# Side-chain recognition at the surface of a putative zinc ribbon protein

The target was a putative zinc ribbon domain-containing protein, and the sequence used may represent a single domain of it.

Target sequence: MMKICIACGMPMSQAADFPDGDESKDYCVYCARPDGMMQSYPEKLEGTVAFLMRTQGFDEKAAREVAVRTLAQLPAWKAVRSE

Its binding site combined strands and loops near the N-terminus with a helical surface formed farther along the chain. The starting design was a helical minibinder of 91 residues.

Starting binder: QSKLEMIIEAMEYQAKNVEDPDLKRKLEEAIEAIRTDPDAARAAKDYLDKNFEYGVDEIKDPKERRQFKAMMANVVMDEVLRFLKRRKANQ

The predicted pose of the binder on its target:
Amino acid sequence: MMKICIACGMPMSQAADFPDGDESKDYCVYCARPDGMMQSYPEKLEGTVAFLMRTQGFDEKAAREVAVRTLAQLPAWKAVRSE
Amino acid sequence: QSKLEMIIEAMEYQAKNVEDPDLKRKLEEAIEAIRTDPDAARAAKDYLDKNFEYGVDEIKDPKERRQFKAMMANVVMDEVLRFLKRRKANQ
Repeated sequence: MMKICIACGMPMSQAADFPDGDESKDYCVYCARPDGMMQSYPEKLEGTVAFLMRTQGFDEKAAREVAVRTLAQLPAWKAVRSE
Repeated sequence: QSKLEMIIEAMEYQAKNVEDPDLKRKLEEAIEAIRTDPDAARAAKDYLDKNFEYGVDEIKDPKERRQFKAMMANVVMDEVLRFLKRRKANQ
């Protein structure tokens, strides 16, 4: 059964998708720090902004708007949103 | 295959496999709207066309492509749900 990363929504189907191959995690390798712990929201937000600027040519403001919206509904970040 | 069709497939995949019931419900609601409501489908398509000129084809790394598709599924879901709220608020 495939897991969905709680932090970015990416499907995790192979051990390589998990931090250090640890399939007990519910977040993916792209959402982990080097020590294997999940990134904070500011870390994830800034990484997503950078990813969108690199791959889609957004300026920073546009990338940030999209990044905030893509992350807002994910389970990992519910505590960051106000009710 | 169009950008919208690719993103609907990504939304369906996430909806099928996600454990969080709130996210699952929101994905299912957005998918249903795109399939049955021409205005919602237009809103999703217009958002993709305006904001994502390069799309997934410019990303060569398969893992990065999967992450990008997930991002798009979530932001398109958000756009469709906002469209529905705006329309309901205006009635």

On the target, I4, G9, M10 and P11 formed a largely nonpolar strand patch. The helical surface mixed hydrophobic F51 and L52 with polar T55, Q56 and T70, while D17, R54, R69 and K78 offered charged partners. The binder laid its fourth helix across both regions, with its first helix beside the strands and the loop after its third helix near target Q56.

All structures and effects on binding described here came from computation, with no experiment behind them. Each candidate was made from, and compared with, the best design so far, called the reference.

## V18W

Binder V18, in the loop after the first helix, rested against target I4. With tryptophan in its place, the candidate was predicted to bind more weakly, and the starting design remained the reference.

The indole reached target I4, I6, L74 and P75, but binder Q14 lost its contact with I4 and binder D20 its contact with P75. The large ring probably made room for itself at the expense of its neighbours.

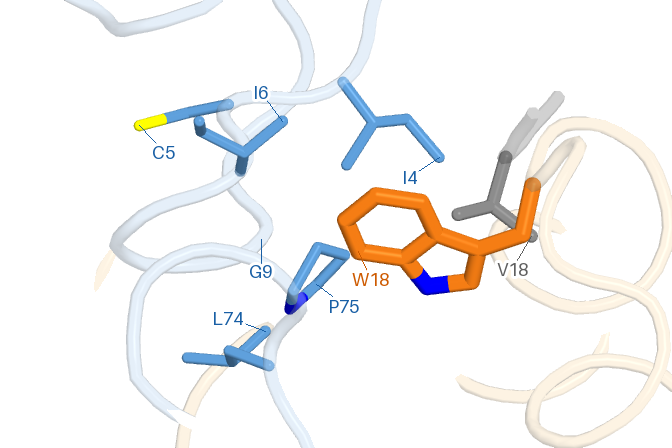
Binder mutation V18W, with the old side chain in gray, the new one in orange, and target I4, C5, I6, G9, L74 and P75 in blue. Each close-up shows one of several predicted models, with close polar atoms joined by dashes; the text counts only contacts that most of the models share.

## V18I and K63W

This candidate replaced binder V18, beside target I4, with isoleucine, and binder K63, which lay against target Y30 from the fourth helix, with tryptophan. The pair was predicted to be harmless but brought no gain, and was not kept.

Isoleucine still touched target I4, and tryptophan spread over target A16, V29 and Y30, while binder V75 lost contact with target T70. Wider coverage of these target residues apparently added little, although opposing effects of the two mutations could not be excluded.

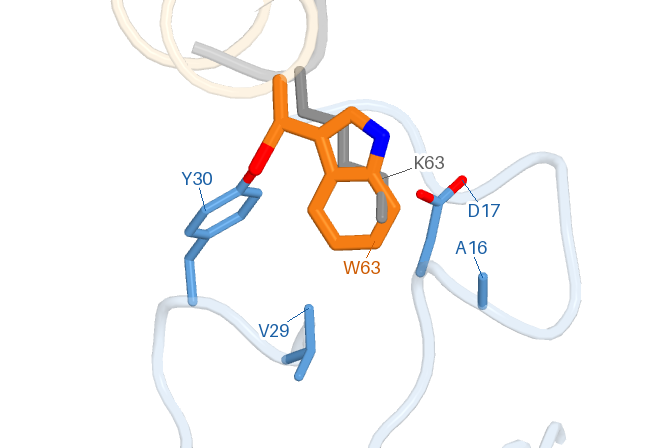
Binder mutation K63W beside target A16, D17, V29 and Y30.

## K63Y

Binder K63, the neighbour of target Y30, was next changed alone to tyrosine. Predicted binding was about the same, so the reference stood.

The new ring also lay on target Y30, suggesting that it merely replaced the packing supplied by lysine's methylene groups. Elsewhere, binder R66 gained packing against target P11 and binder D78 a hydrogen bond to target Q73, while binder V75 parted from target T70.

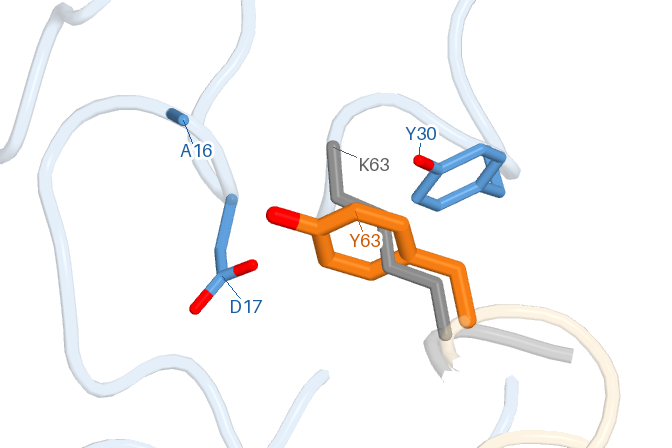
Binder mutation K63Y with target A16, D17 and Y30.

## K26D

In the binder's second helix, K26 formed a hydrogen bond to target Q73 but sat near the like charge of target R81. Aspartate reversed its charge. By the model, the candidate was about as likely to bind as the reference, and lysine stayed.

Aspartate found no steady partner. Binder N74 and D78 engaged target Q73 instead, and binder V75 lost target T70. Relief of repulsion and the new contacts may have balanced the losses.

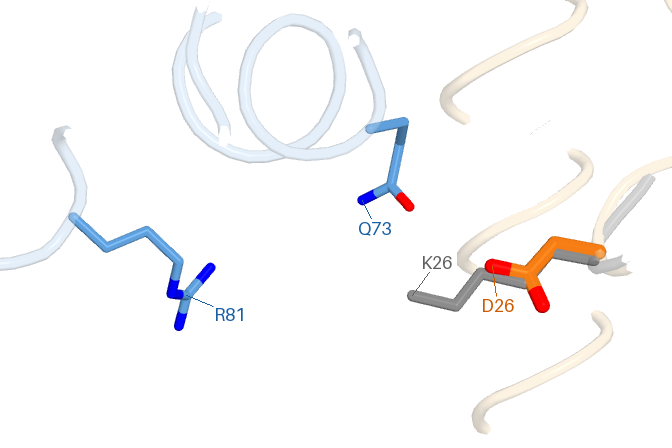
Binder mutation K26D with target Q73 and R81.

## Y13I

Binder Y13, in the first helix, lay against target M2 and P11. The isoleucine candidate was predicted to bind more tightly and became the reference.

Isoleucine kept only the contact with target P11, but binder Q14 now reached target G9, and binder L23 met target P75. A compact aliphatic side chain may have let this end of the binder settle better against the target, so that the benefit arose through other residues.

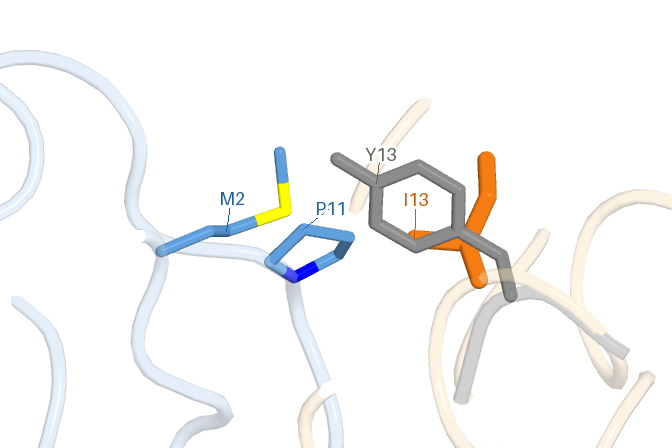
Binder mutation Y13I beside target M2 and P11.

## K63F

On the new reference, phenylalanine replaced binder K63, which still touched target Y30. The mutation was predicted to be neutral and was not carried forward.

The ring lay against target D17, and binder E64 took up contact with target Y30. Taken with the tryptophan and tyrosine candidates, this suggested that an aromatic ring offered no particular advantage here.

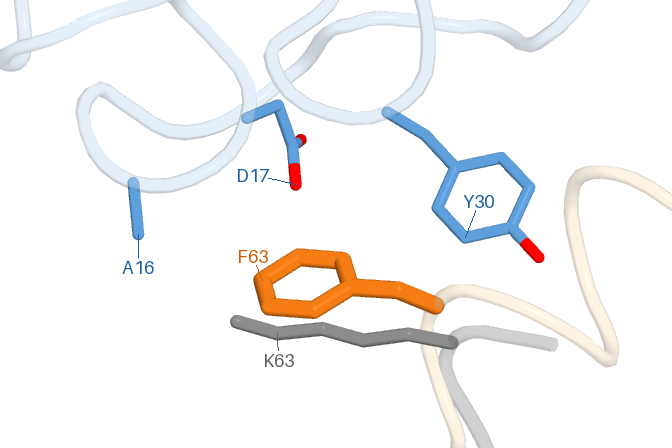
Binder mutation K63F with target A16, D17 and Y30.

## N74L and V75I

Binder N74 and V75, in the fourth helix, both touched target T70, and the asparagine also formed a hydrogen bond to the backbone of target C8. Changing them to leucine and isoleucine, respectively, left predicted binding essentially unchanged, and neither was kept.

The leucine gave up the hydrogen bond and met target L74, while the isoleucine touched target V66 and T70. Binder Q14 lost its packing against target I4 and G9, and binder L23 left target P75. Local hydrophobic gains may have been offset by these losses.

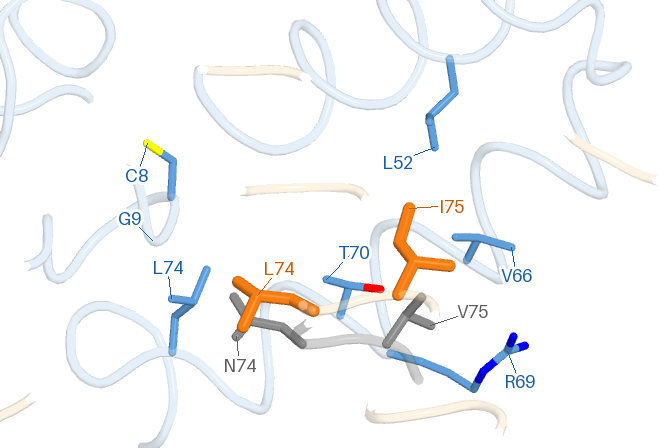
Binder mutations N74L and V75I among target C8, G9, L52, V66, R69, T70 and L74.

## A70S

Binder A70, also in the fourth helix, sat against target G9 and M10. Serine was predicted to be harmless, without being helpful, and alanine was retained.

The serine stayed against target G9 and formed hydrogen bonds to the backbone of G9 and M10. A hydroxyl must shed water on entering an interface, and the new bonds perhaps only repaid that cost.

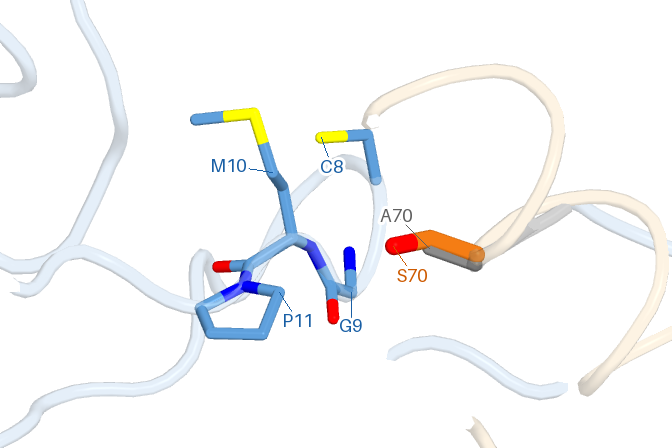
Binder mutation A70S beside target C8, G9, M10 and P11.

## Q67Y

Binder Q67 projected from the fourth helix onto target Y30. Tyrosine at this position made the candidate more likely to bind, by the model, and Q67Y joined Y13I in the reference.

The tyrosine touched target C8, Y30 and F51 and formed a hydrogen bond to target K44. Nearby, binder K63 bonded to the backbone of target A16, and binder E64 and F68 reached target Y30 and L52, respectively, although binder F52 lost target Q56. A ring bearing a polar group probably suited this spot because it could fill space between nonpolar surfaces while also pairing with the lysine.

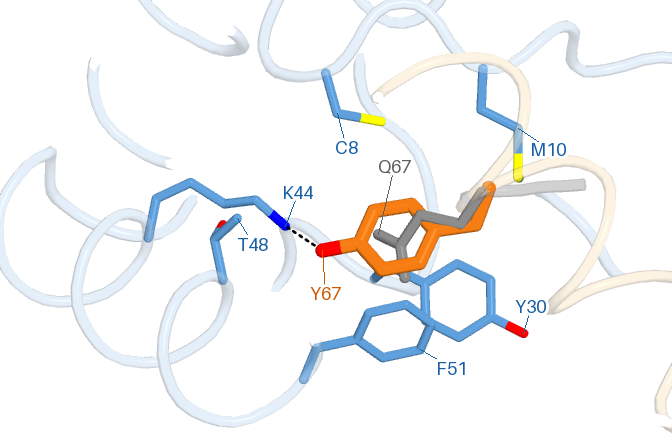
Binder mutation Q67Y among target C8, M10, Y30, K44, T48 and F51.

## E58S and F68L

Binder E58, in the loop before the fourth helix, only grazed target T55, whereas binder F68, within that helix, lay against target F51, L52 and Q56. They became serine and leucine, respectively. Together the mutations were predicted to be helpful, and both entered the reference.

Serine formed hydrogen bonds to target Q56 and the backbone of target T55. Leucine kept target F51 and Q56 but gave up L52, while binder N51 and F52 gained contacts with target F58 and Q56, respectively. Smaller side chains may have allowed a closer fit in this region, but the gain could not be assigned to either mutation alone.

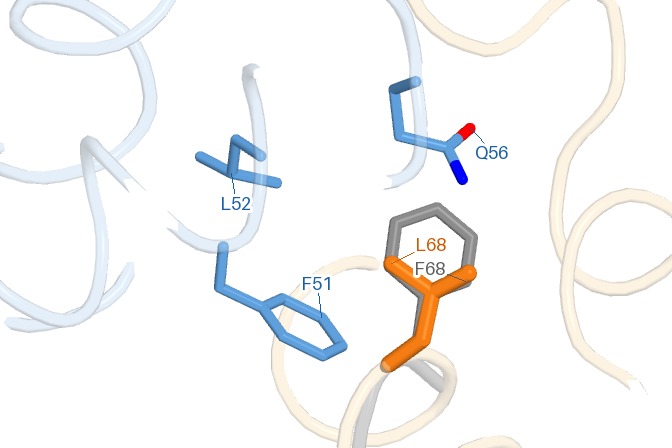
Binder mutation F68L beside target F51, L52 and Q56.

## Y47F and Y67H

Binder Y47, in the third helix, had only marginal contact with target V66 and R69, and became phenylalanine. Binder Y67, which engaged target C8, Y30, K44 and F51, became histidine. The candidate was predicted to bind about as tightly as the reference, which was left unchanged.

Phenylalanine remained peripheral. Histidine lost target F51 but preserved the packing against C8 and Y30 and the hydrogen bond to K44, consistent with a polar ring being the useful feature. Binder E64, L68 and M71 each shed some packing, while binder V75 gained target V66.

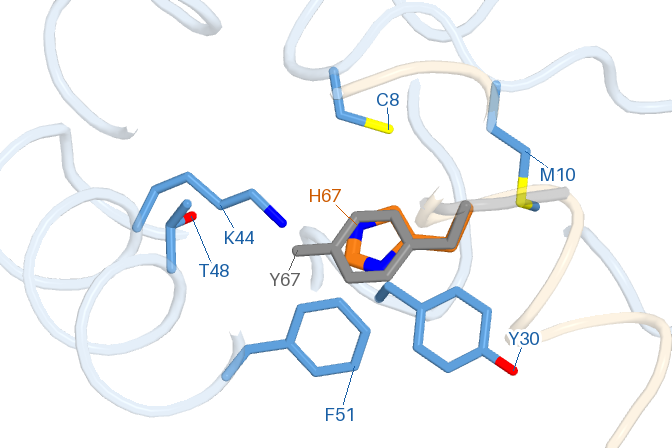
Binder mutation Y67H among target C8, M10, Y30, K44, T48 and F51.

## M71L

From the middle of the fourth helix, binder M71 reached target T48, F51 and L52, and its backbone formed a hydrogen bond to target T70. Leucine was predicted to be harmless, but with no advantage it was not adopted.

It retained target F51 and the backbone bond, lost T48 and L52, and was accompanied by a new contact between binder V75 and target V66. Methionine's full reach was apparently not essential.

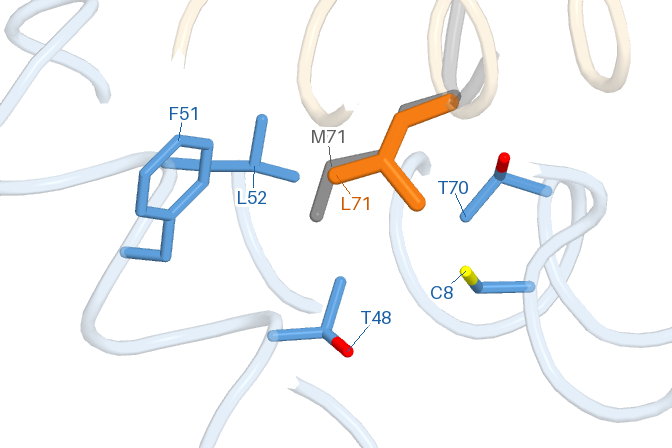
Binder mutation M71L among target C8, T48, F51, L52 and T70.

## S58A

Binder S58 formed hydrogen bonds to target Q56 and the backbone of target T55, and alanine removed its hydroxyl. By the model, the candidate was neither more nor less likely to bind, so serine stayed.

Alanine merely brushed both target residues, which implied that the hydrogen bonds contributed little. The earlier gain from E58S and F68L may therefore have come from removing glutamate, introducing leucine, or both.

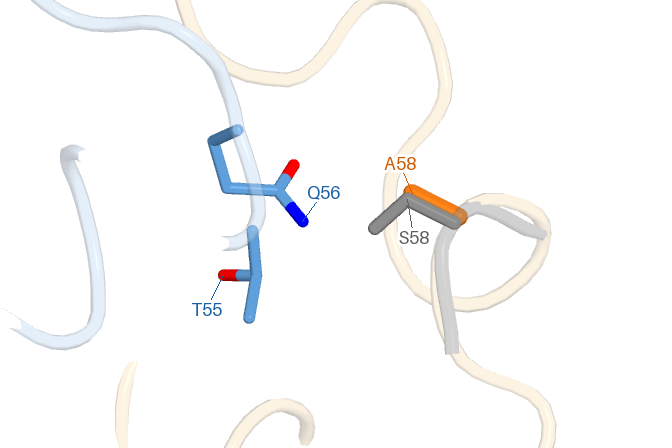
Binder mutation S58A beside target T55 and Q56.

## Y54H

Binder Y54, in the same loop, made only glancing contact with target Q56. Its replacement by histidine had no appreciable effect on predicted binding and was not kept.

Histidine was similarly detached. The position probably lay too far out for the choice of ring to matter.

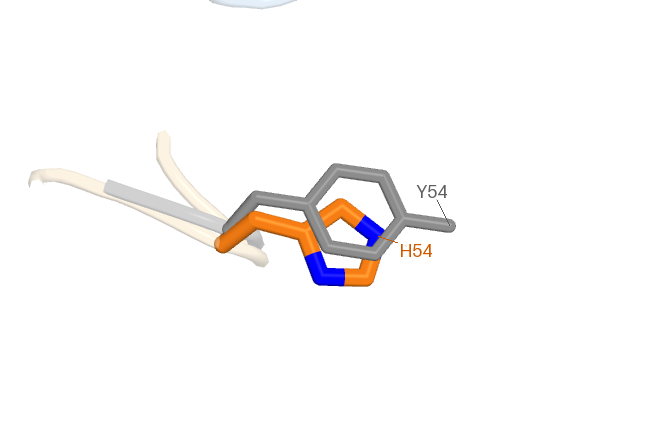
Binder mutation Y54H, with no target residue near enough to be drawn.

## R66K and N74L

Binder R66, in the fourth helix, touched target M10, bonded to the backbone of target P11 and formed a salt bridge with target D17. Binder N74 by now had hydrogen bonds to target C8 and T70 and lay against target T70 and L74. With lysine and leucine in their respective places, the candidate was predicted to bind about equally well, and the reference stood.

Lysine preserved the arginine's interactions and added a hydrogen bond to target S13. Leucine kept the asparagine's packing without its hydrogen bonds. Among other shifts, binder Q14 lost packing against target I4 and G9, and binder D78 replaced K26 in bonding to target Q73. Conserved charge at one position and conserved packing at the other may have sufficed.

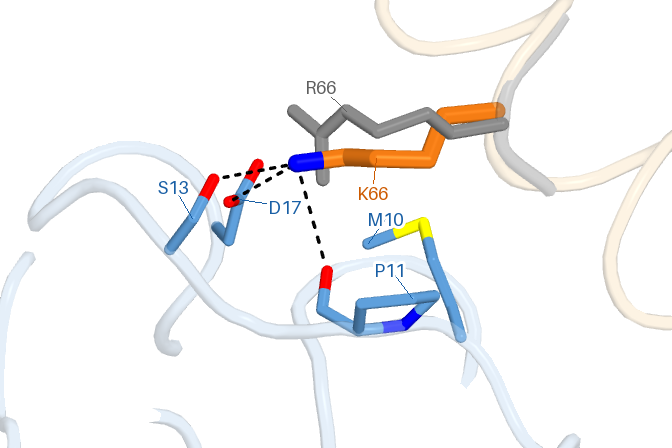
Binder mutation R66K with target M10, P11, S13 and D17.

## N74Q

Binder N74, with its hydrogen bonds to target C8 and T70, was lengthened to glutamine. The mutation was predicted to be neutral and was set aside.

Glutamine lay against target T70 and L74 without making those bonds, suggesting that they were dispensable. Binder M71 lost target L52, and binder Q14 lost packing against target I4 and G9, as it had whenever this asparagine was replaced.

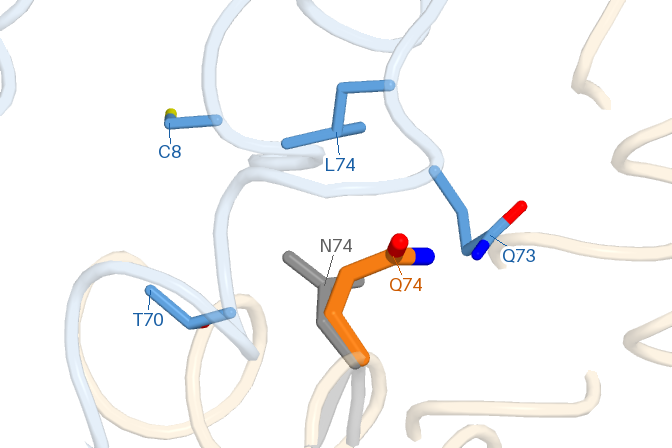
Binder mutation N74Q among target C8, T70, Q73 and L74.

## K26R

Binder K26, which both touched and hydrogen-bonded to target Q73, was exchanged for arginine. The modelled likelihood of binding stayed about the same, and lysine was retained.

Arginine bonded to both the side chain and the backbone of target Q73 but approached the positive charge of target R81, and contacts along the binder's fourth helix were reshuffled. Since aspartate had also been neutral, charge at this position seemed to matter little.

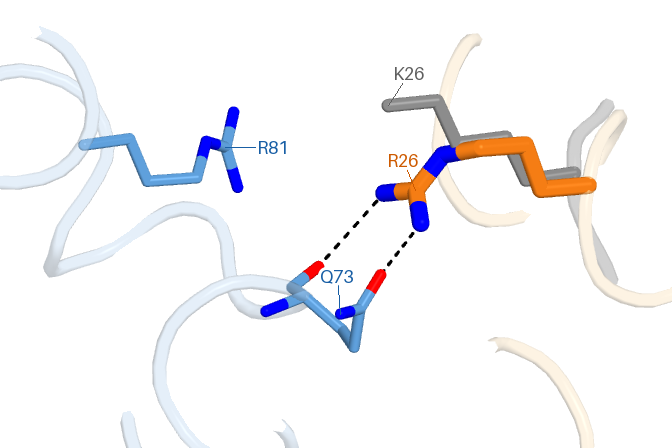
Binder mutation K26R with target Q73 and R81.

## Q14K

Binder Q14, in the first helix, lay against target I4 and G9 and formed a hydrogen bond to the glycine's backbone. Lysine was predicted to be harmless, with no benefit, and was not carried forward.

It kept the packing but not the bond. Binder I13, V18 and K26 lost packing contacts, while binder Y67 gained target M10. The contacts did not explain why these losses carried no evident cost.

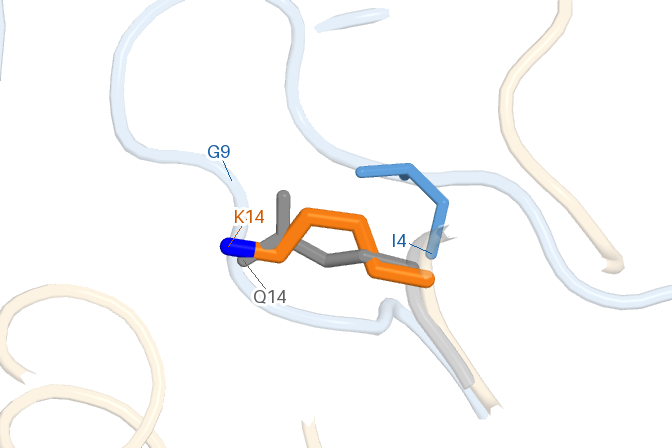
Binder mutation Q14K beside target I4 and G9.

## The resulting design

The best design carried Y13I, E58S, Q67Y and F68L. It was predicted to bind far more tightly than the starting design, and its interface was modelled with confidence.

Final binder: QSKLEMIIEAMEIQAKNVEDPDLKRKLEEAIEAIRTDPDAARAAKDYLDKNFEYGVDSIKDPKERRYLKAMMANVVMDEVLRFLKRRKANQ

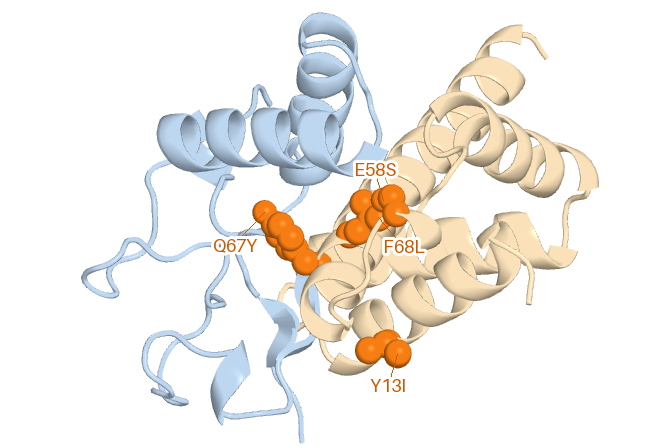
The whole final complex, with the target in pale blue, the binder in pale orange and the side chains that differ from the start as orange spheres.

## What this target wants from a binder

The predictions favoured an interface carried by the binder's fourth helix. Its clearest preference was for a polar ring at position 67, lying against target C8 and Y30 and bonding to target K44. Tyrosine served, as did histidine in a double mutant. Beside it, binder L68 and either methionine or leucine at 71 covered target F51, and a small residue at 70 fitted over target G9. Salt bridges joined binder E64 to target R54, binder R66 to target D17, and binder D78 and E79 to target R69, although no candidate tested the removal of these charges.

Outside that helix, the predictions favoured compact isoleucine over tyrosine at binder position 13, against target P11. Serine or alanine suited position 58, alongside leucine at 68. The feature to avoid was bulk at binder position 18, where tryptophan was predicted to be harmful despite touching more of the target. Aromatic rings at binder position 63, charge reversal at 26 and extra hydrogen bonds at 70 brought no predicted gain. A side chain was thus best judged by how the surrounding interface fitted with it in place, as well as by its own contacts.